User: The target is the Rieske (2Fe-2S) protein from Hydrogenophaga.

Target sequence: MTDWVDAGDASRLDAAGRTLVRIQGHQIVVFRSADTLHAIDDSCPHSGASLCTGRLDDSGHVKCPAHGLRFRLSDGRMAGSPKGAAALTARVYPVRVSDGVIQIQLGGDGG

Starting antibody Fv, with each chain numbered sequentially: VH: EVQLVESGGGLVQPGGSLRLSCAASGFTSSNYAMTWVRQAPGKGLEWVSVILLKDLTFYADSVKGRFTISRHNSKNTLFLQMNSLRAEDTAVYYCARVEKQMYMDVWGQGTTVTVSS VL: DIQMTQSPSSLSASVGDRVTITCRASQSIYDDLNWYQQKPGKAPKLLIFAASKLQTGAPSRFSGSGSGTDFTLTISSLQPEDFATYYCQQYFDSTAITFGQGTKLEIK

Here is the predicted structure of the unmutated complex.
Amino acid sequence: MTDWVDAGDASRLDAAGRTLVRIQGHQIVVFRSADTLHAIDDSCPHSGASLCTGRLDDSGHVKCPAHGLRFRLSDGRMAGSPKGAAALTARVYPVRVSDGVIQIQLGGDGG
Amino acid sequence: EVQLVESGGGLVQPGGSLRLSCAASGFTSSNYAMTWVRQAPGKGLEWVSVILLKDLTFYADSVKGRFTISRHNSKNTLFLQMNSLRAEDTAVYYCARVEKQMYMDVWGQGTTVTVSS
Amino acid sequence: DIQMTQSPSSLSASVGDRVTITCRASQSIYDDLNWYQQKPGKAPKLLIFAASKLQTGAPSRFSGSGSGTDFTLTISSLQPEDFATYYCQQYFDSTAITFGQGTKLEIK
């Protein structure tokens, strides 16, 4: 059982459809894309650049500003990876809004 | 002064192998993405391969499985190992430095590969 | 792969002319487009990045515009040293970079 952690007022998404949150030592960016919320680690798995500053495209990918690698918000997979090949993956988190508050599940695997 | 110098081109028969080198000077090449771009005689530019930080690599479909990009950090040198060469691989091969926006800001003068029976 | 189509394939122009070269992407690439100049026997040289940003040292007579699928390189007043081949290049997909086929600009 994994608790939902409060991550701030949902109104923070109103201006740009994204907000950076810091909870329990994690830096996580919440994006609104196609009326769905996504939570993904802010640190690009390639070189650590901030994904919060990346461009979100119509296919639900965020583009890392450092080297232009794109990560799918739904599962964190890098675009252009061959199936079955070792590829970079950005960690994603379950996210919701409850009573005007963004809530995130950080998972039980430690980290 | 920032420079890239390619070497290792030559005449090779179909099915053969060749290794190209690109010696970098004036900067530390392991801090940059590095790429190979080729140009067949009288034709346009064709991207071949790129190596990013932490040696993450990508290839054009036309060379995937036959070519391998690599680098030797202590020698500040980029390589392209070309196997199973075909006539359509005949080109001038350029190496280039790639900036964060994925644009190629420094180019070598190229090395010529001719694949001919 | 994202296909980049340049138009025209070649053109002739006189010194002092205003020249326009176009590049069309097979899908939206936002502003992830570069322009290169190549003279015979030489390596390409970066002119424009991010669709419209002039590279340091490039002459101010060069400008780029467009976003999405349609892009334009403009030379406001053609100089003798501008006779070359011009290439567009997308980097929207950093795992499969592609160039346009080129536009050859000739003196006439």
């Amino acid at each position: 059982m994994t608790d939902w952690v409060d991550a701030g007022d949902a109104s923070r998404l109103d201006a740009a459809g994204r907000t950076l949150v810091r909870i329990q030592g994690h830096q996580i960016v919440v994006f609104r894309s196609a009326d769905t919320l996504h939570a993904i680690d802010d640190s690009c798995p390639h070189s650590g650049a901030s994904l919060c500053t990346g461009r979100l495209d119509d296919s639900g990918h965020v583009k890392c500003p450092a080297h232009g690698l794109r990560f799918r918000l739904s599962d964190g997979r890098m675009a252009g990876s061959p199936k079955g090949a070792a590829a970079l993956t950005a960690r994603v988190y379950p996210v919701r809004v409850s009573d005007g508050v963004i809530q995130i599940q950080l998972g039980g695997d430690g980290g | 002064e920032v420079q890239l110098v390619e070497s290792g081109g030559g005449l090779v028969q179909p099915g053969g192998s060749l290794r190209l080198s690109c010696a970098a000077s004036g900067f530390t090449s392991s801090n940059y993405a590095m790429t190979w771009v080729r140009q067949a005689p009288g034709k346009g530019l064709e991207w071949v391969s790129v190596i990013l930080l932490k040696d993450l690599t990508f290839y054009a479909d036309s060379v995937k499985g036959r070519f391998t990009i690599s680098r030797h950090n202590s020698k500040n040198t980029l390589f392209l190992q070309m196997n199973s060469l075909r006539a359509e691989d005949t080109a001038v091969y350029y190496c280039a430095r790639v900036e964060k926006q994925m644009y190629m800001d420094v180019w070598g003068q190229g090395t010529t590969v001719t694949v001919s029976s | 792969d994202i296909q980049m189509t340049q138009s025209p394939s070649s053109l002739s122009a006189s010194v002092g002319d205003r020249v326009t070269i176009t590049c069309r992407a097979s899908q939206s690439i936002y502003d992830d487009l570069n322009w290169y100049q190549q003279k015979p026997g030489k390596a390409p040289k970066l002119l424009i990045f991010a669709a419209s940003k002039l590279q340091t040292g490039a002459p101010s007579r060069f400008s780029g515009s467009g976003s999405g699928t349609d892009f334009t390189l403009t030379i406001s007043s053609l100089q003798p040293e501008d006779f070359a081949t011009y290439y567009c290049q997308q980097y929207f997909d950093s795992t499969a970079i592609t160039f346009g086929q080129g536009t050859k600009l000739e003196i006439k």

Expert: All structures and binding outcomes here are computational estimates, and none has been measured.

User: What happens with VL p.Tyr91Lys and VL p.Ser94Arg?

Expert: This variant underperforms the starting design by a wide margin in silico. In CDR-L3, Tyr91 makes a backbone hydrogen bond to target Lys63, and Ser94 hydrogen-bonds to the backbone of target Gly68. The variant cannot be placed reliably, so its contacts are unknown. Added positive charge near target Lys63 and Arg70 may be unwelcome.

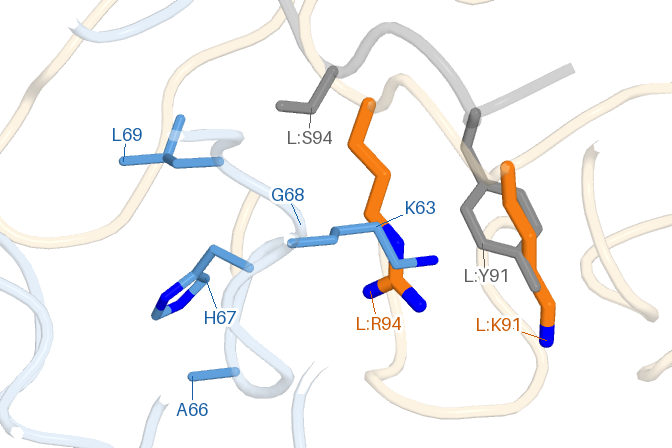
VL p.Tyr91Lys and p.Ser94Arg near target Lys63, Gly68 and Leu69, with old side chains in gray, new ones in orange and target residues in blue. Dashes in these pictures mark polar contacts in a single prediction; the text goes by what most predictions agree on, which may be fewer bonds.

User: How about VH p.Lys100Asp with VL p.Ser94Gly?

Expert: A much weaker binder is expected. VH Lys100, in CDR-H3, originally rests against target Ala66, while glycine at VL 94 removes the hydroxyl available to target Gly68. Again no dependable binding arrangement emerges, and the charge reversal cannot be separated from the lost side chain.

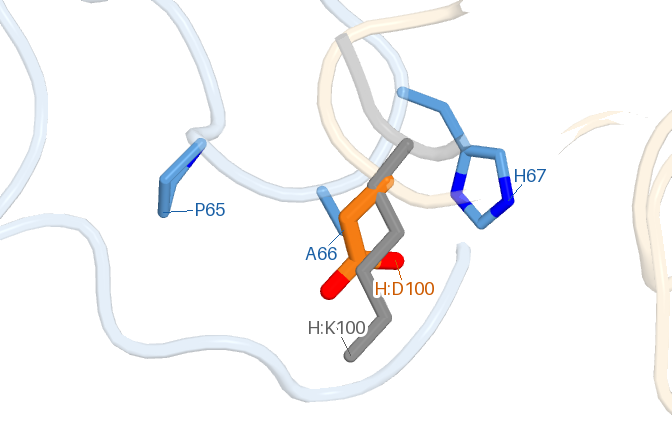
VH p.Lys100Asp beside target Pro65, Ala66 and His67.

User: And VL p.Phe92Trp alone?

Expert: It is expected to hurt badly. Phe92, in CDR-L3, lies against target Arg70 and makes a backbone hydrogen bond to it. Tryptophan spreads across target Arg55, Asp57, Lys63 and Arg70, and its backbone bonds to Lys63 instead. In VH, Lys100 and Met102 lose their contacts as Gln101 reaches target His67. The larger ring touches more, but perhaps at the cost of how the loops sit.

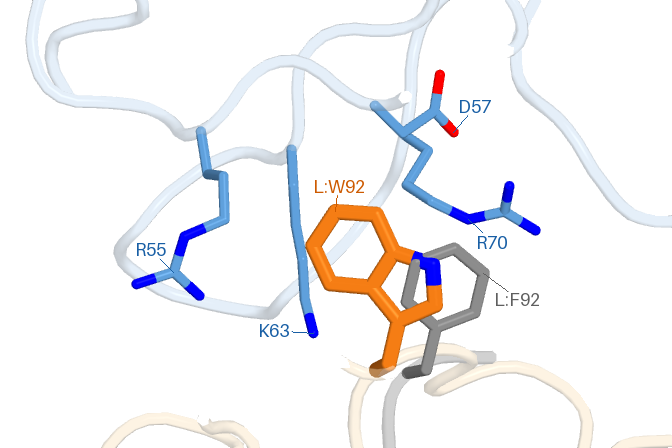
VL p.Phe92Trp with target Arg55, Asp57, Lys63 and Arg70.

User: What do VL p.Tyr30Asn and VL p.Asp93Ser do?

Expert: The pair underperforms heavily in silico. Tyr30, in CDR-L1, covers target Arg55 and Asp57 and hydrogen-bonds to the backbone of target Asp58, whereas asparagine only grazes Arg55. VL 93 is marginal with either side chain. The antibody shifts, bringing CDR-H2 against target Pro82 and Lys83, which suggests that the tyrosine helps hold it in place.

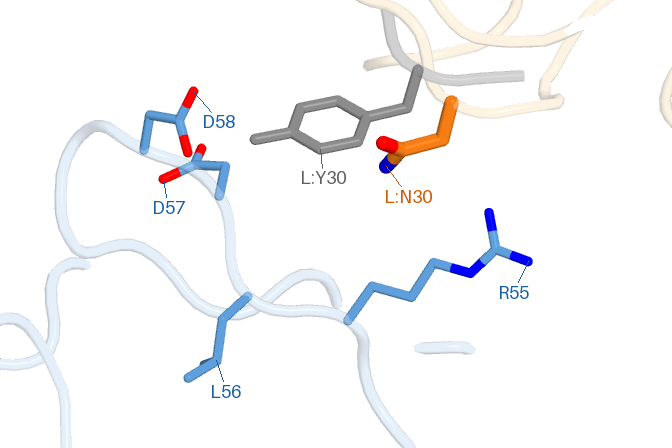
VL p.Tyr30Asn near target Arg55, Asp57 and Asp58.

User: What about VL p.Asp93Glu with VL p.Thr95Trp?

Expert: These CDR-L3 substitutions are expected to hurt. Asp93 scarcely reaches target Arg70, and the longer glutamate forms a salt bridge with it, but VL Phe92 loses its backbone hydrogen bond to that arginine. Thr95 brushes target Ala79 and Gly80, and tryptophan does little more at Leu69 and Gly80. The salt bridge may be a poor trade for the backbone bond.

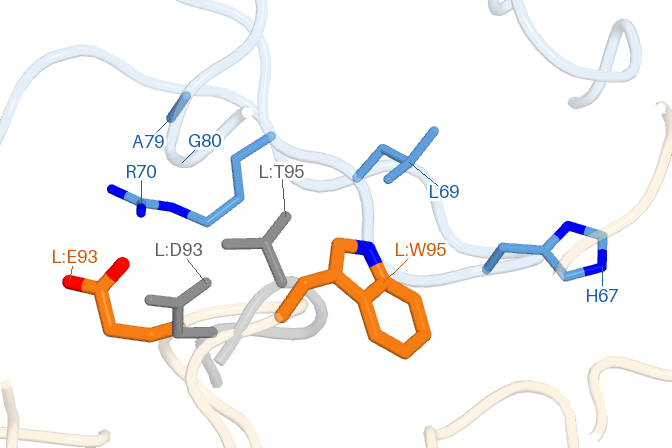
VL p.Asp93Glu and p.Thr95Trp near target Leu69, Arg70, Ala79 and Gly80.

User: How do VH p.Asn31Ser and VL p.Ser94Val fare?

Expert: This variant outperforms the start in silico and becomes the running best, with both substitutions carried forward. At VL 94, the hydrogen bond to target Gly68 gives way to valine nestling against Gly68 and Leu69. VH Gln101 also takes over from Met102 at target His67, and VH Lys100 loosens from target Ala66. VH 31, in CDR-H1, has no lasting contact either way. A small hydrophobic group beside a leucine is a plausible explanation, though the valine is not tested alone.

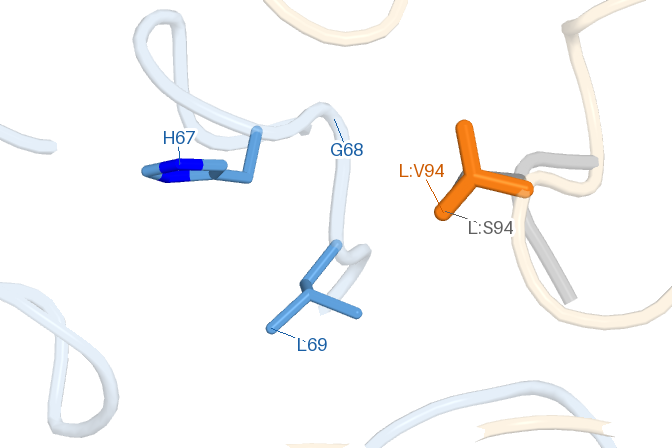
VL p.Ser94Val beside target His67, Gly68 and Leu69.

User: On that background, what does VL p.Asp93Ile do?

Expert: It is expected to be a weaker binder than the running best. Aspartate only skims target Arg70 and Gly80, and isoleucine only skims Arg70. As in the glutamate variant, VL Phe92 loses its backbone bond to Arg70, so Asp93 may matter by supporting the loop's shape.

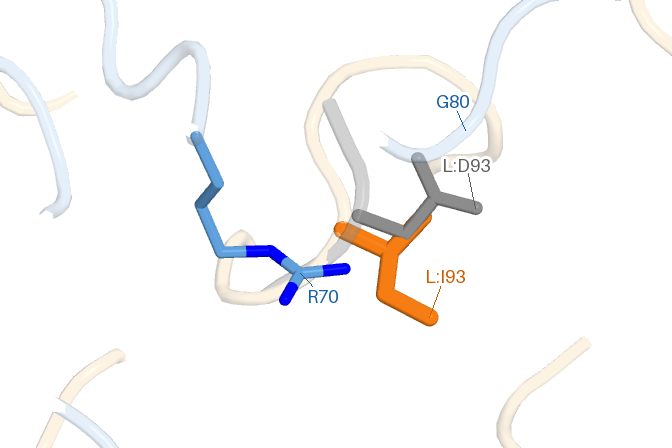
VL p.Asp93Ile near target Arg70 and Gly80.

User: And VH p.Leu53Trp with VL p.Phe92Val?

Expert: In silico, the combination falls far below the running best. Leu53, in CDR-H2, makes a backbone hydrogen bond to target His46 and leans on target His67. Tryptophan keeps both and adds packing against His46 and Ser47, although VH Leu52 loses His46. Valine at VL 92 gives up the bond and packing at target Arg70, leaving only glancing contacts. That loss seems the likelier cause, but the bulky tryptophan may contribute.

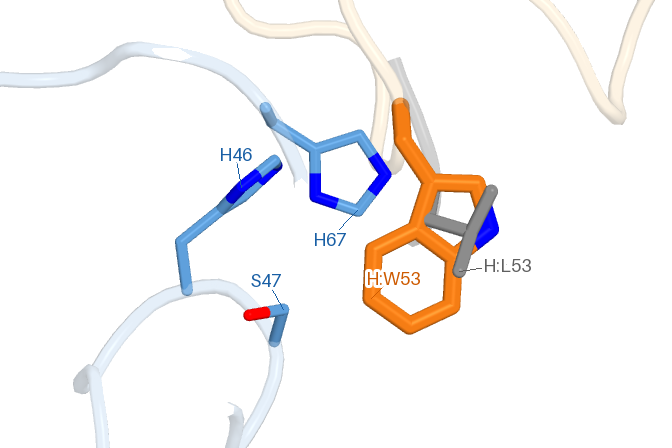
VH p.Leu53Trp with target His46, Ser47 and His67.

User: What comes of VL p.Tyr30Ser and VL p.Ser52Asp?

Expert: They are expected to hurt substantially. Serine retains just a trace of contact with target Arg55, losing the tyrosine's hold on Asp57 and Asp58. VL Tyr91 also loses its backbone bond to target Lys63. VL 52, in CDR-L2, stays clear of the target before and after, so suspicion falls mainly on the missing ring.

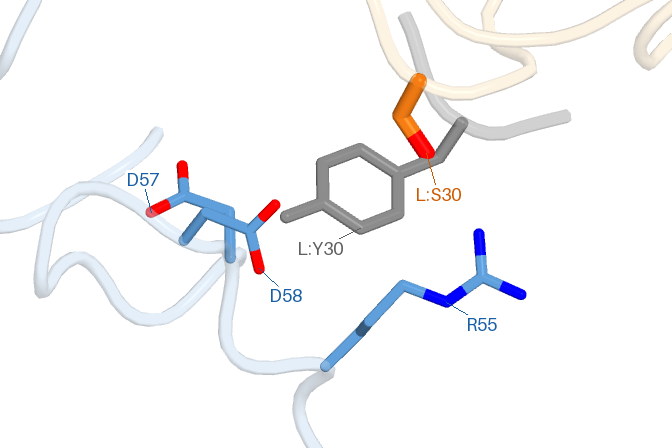
VL p.Tyr30Ser near target Arg55, Asp57 and Asp58.

User: What about VL p.Tyr30Asp by itself?

Expert: This is expected to be a far weaker binder. Aspartate forms a salt bridge with target Arg55, but the tyrosine's packing and hydrogen bond disappear. So do the VL Tyr91 bond to target Lys63 and the VH Gln101 contact with target His67. This variant isolates the position, and it suggests that a matching charge cannot replace the ring's breadth and reach.

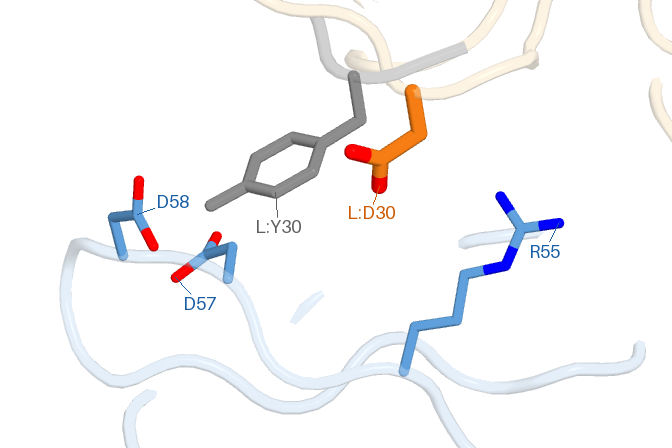
VL p.Tyr30Asp with target Arg55, Asp57 and Asp58.

User: How does VH p.Leu52Glu do alongside VH p.Lys100Gln?

Expert: The variant underperforms markedly in silico. Leu52, in CDR-H2, sits against target His46, while glutamate makes only faint contact with His46 and His67. Glutamine at VH 100 is as distant from target Ala66 as lysine. VH Phe58 and Tyr59 pick up target Pro82 and Lys83 without rescuing the design. Putting a charge in place of hydrophobic packing is probably costly, though the substitutions are not separated.

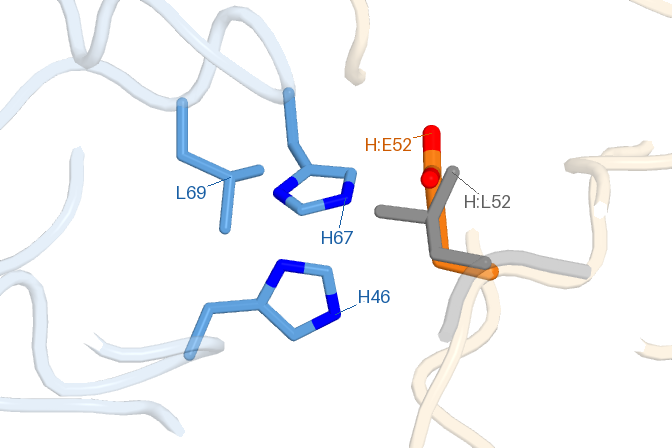
VH p.Leu52Glu near target His46, His67 and Leu69.

User: And VH p.Leu53Pro?

Expert: It is expected to help, and it joins the running best. Like leucine, proline makes the backbone hydrogen bond to target His46 and rests against target His67, so the contacts do not explain the gain. Its ring restricts the backbone and might hold CDR-H2 in a suitable shape.

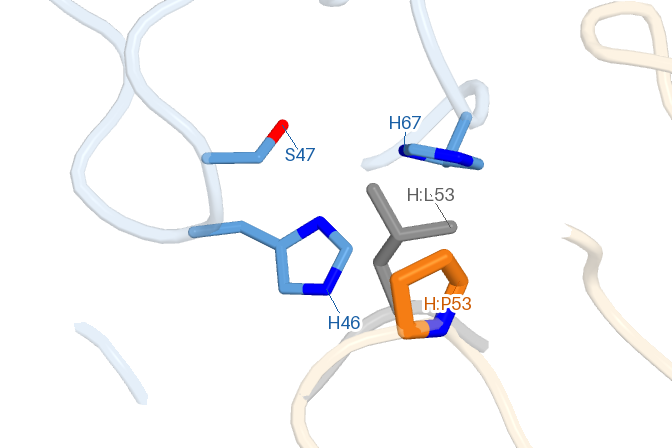
VH p.Leu53Pro beside target His46, Ser47 and His67.

User: What is the effect of VL p.Ala96Ser?

Expert: It performs about level with the running best in silico and is not kept. Neither side chain at this CDR-L3 position engages the target consistently, so the added hydroxyl has no evident partner there.

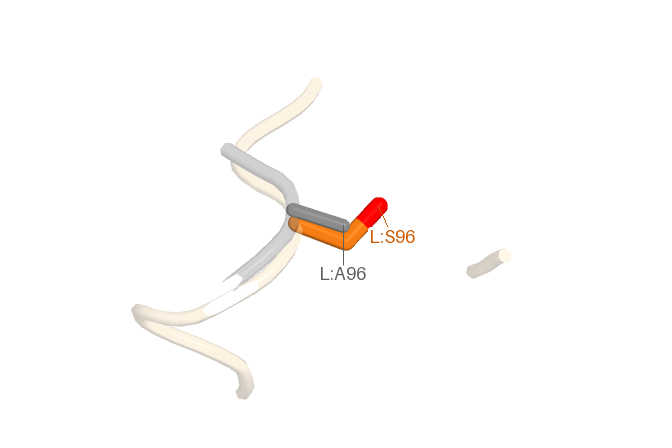
VL p.Ala96Ser, with no target residue close enough to be drawn.

User: What happens when VH p.Lys54Arg accompanies VL p.Phe92Trp?

Expert: A weaker binder is expected. In CDR-H2, Lys54 hardly meets target His46, whereas arginine hydrogen-bonds to its backbone. Tryptophan at VL 92 again spreads over the charged patch and moves its backbone bond from target Arg70 to Lys63, and VL Asp32 loses its salt bridge to target Arg55. Given its earlier result alone, tryptophan is the likelier culprit, and the arginine's own effect remains unknown.

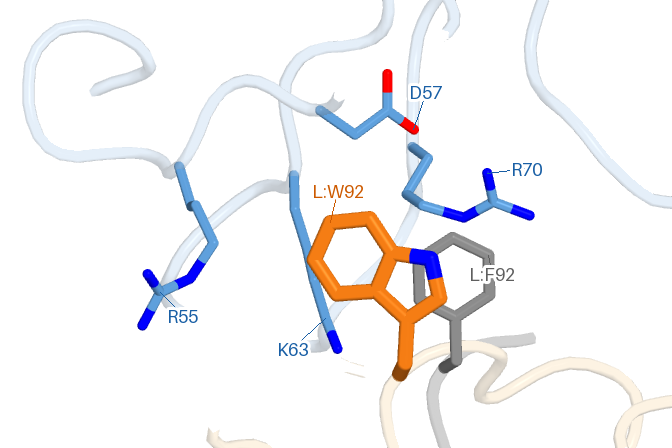
VL p.Phe92Trp among target Arg55, Asp57, Lys63 and Arg70.

User: How about VH p.Lys100Gly with VH p.Tyr103Gln?

Expert: This CDR-H3 pair outperforms the running best in silico, and both are kept. Glycine, like the lysine before it, only brushes target Ala66, now along with His67, and VH 103 makes no stable contact either way. The change appears at VH Gln101, which gains hydrogen bonds to target Lys63 and the backbone of Pro65, and settles against Gly68. Smaller neighbours may let it move into place, but neither substitution can be credited alone.

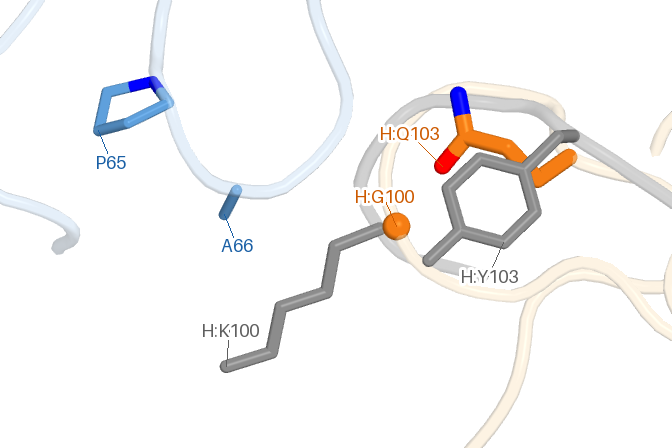
VH p.Lys100Gly and p.Tyr103Gln near target Pro65 and Ala66.

User: Which design is best overall?

Expert: That last variant, which has a confidently predicted interface and is expected to be a much stronger binder than the start. It carries VH p.Asn31Ser, p.Leu53Pro, p.Lys100Gly and p.Tyr103Gln, plus VL p.Ser94Val.

Its sequence is: VH: EVQLVESGGGLVQPGGSLRLSCAASGFTSSSYAMTWVRQAPGKGLEWVSVILPKDLTFYADSVKGRFTISRHNSKNTLFLQMNSLRAEDTAVYYCARVEGQMQMDVWGQGTTVTVSS VL: DIQMTQSPSSLSASVGDRVTITCRASQSIYDDLNWYQQKPGKAPKLLIFAASKLQTGAPSRFSGSGSGTDFTLTISSLQPEDFATYYCQQYFDVTAITFGQGTKLEIK

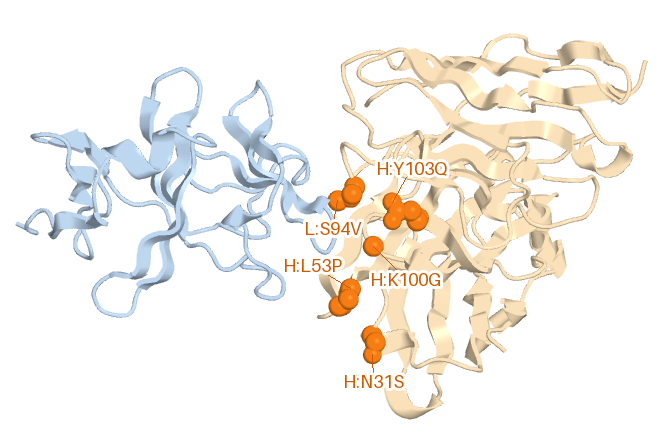
The whole final complex, with the target in pale blue, the binder in pale orange and side chains that differ from the start as orange spheres.

User: So what does this target want from a binder?

Expert: On the strands carrying target Arg55, Asp57, Lys63 and Arg70, the predictions favor aromatic rings backed by acidic side chains. That means tyrosine at VL 30, phenylalanine at VL 92, and VL Asp31 and Asp32 pairing with target Arg55, with Asp32 also reaching Lys63. They favor keeping the backbone bonds from VL Tyr91 to Lys63 and VL Phe92 to Arg70, along with the neighbouring VL Asp93.

Around target His46, His67, Leu69 and Met78, they favor hydrophobic packing from VH Leu52, Pro53, Leu56 and Phe58. The best design also places a small hydrophobic valine at VL 94 against target Gly68 and Leu69, and has glycine at VH 100 beside a Gln101 that hydrogen-bonds to target Lys63 and Pro65.

The predictions disfavor short polar residues at VL 30, tryptophan at VL 92 and isoleucine at VL 93. With less certainty, since these come in pairs, they disfavor valine at VL 92, charge at VH 52 and added positive charge in CDR-L3. Above all, they favor preserving existing packing and backbone bonds over trading them for a new salt bridge or a larger side chain.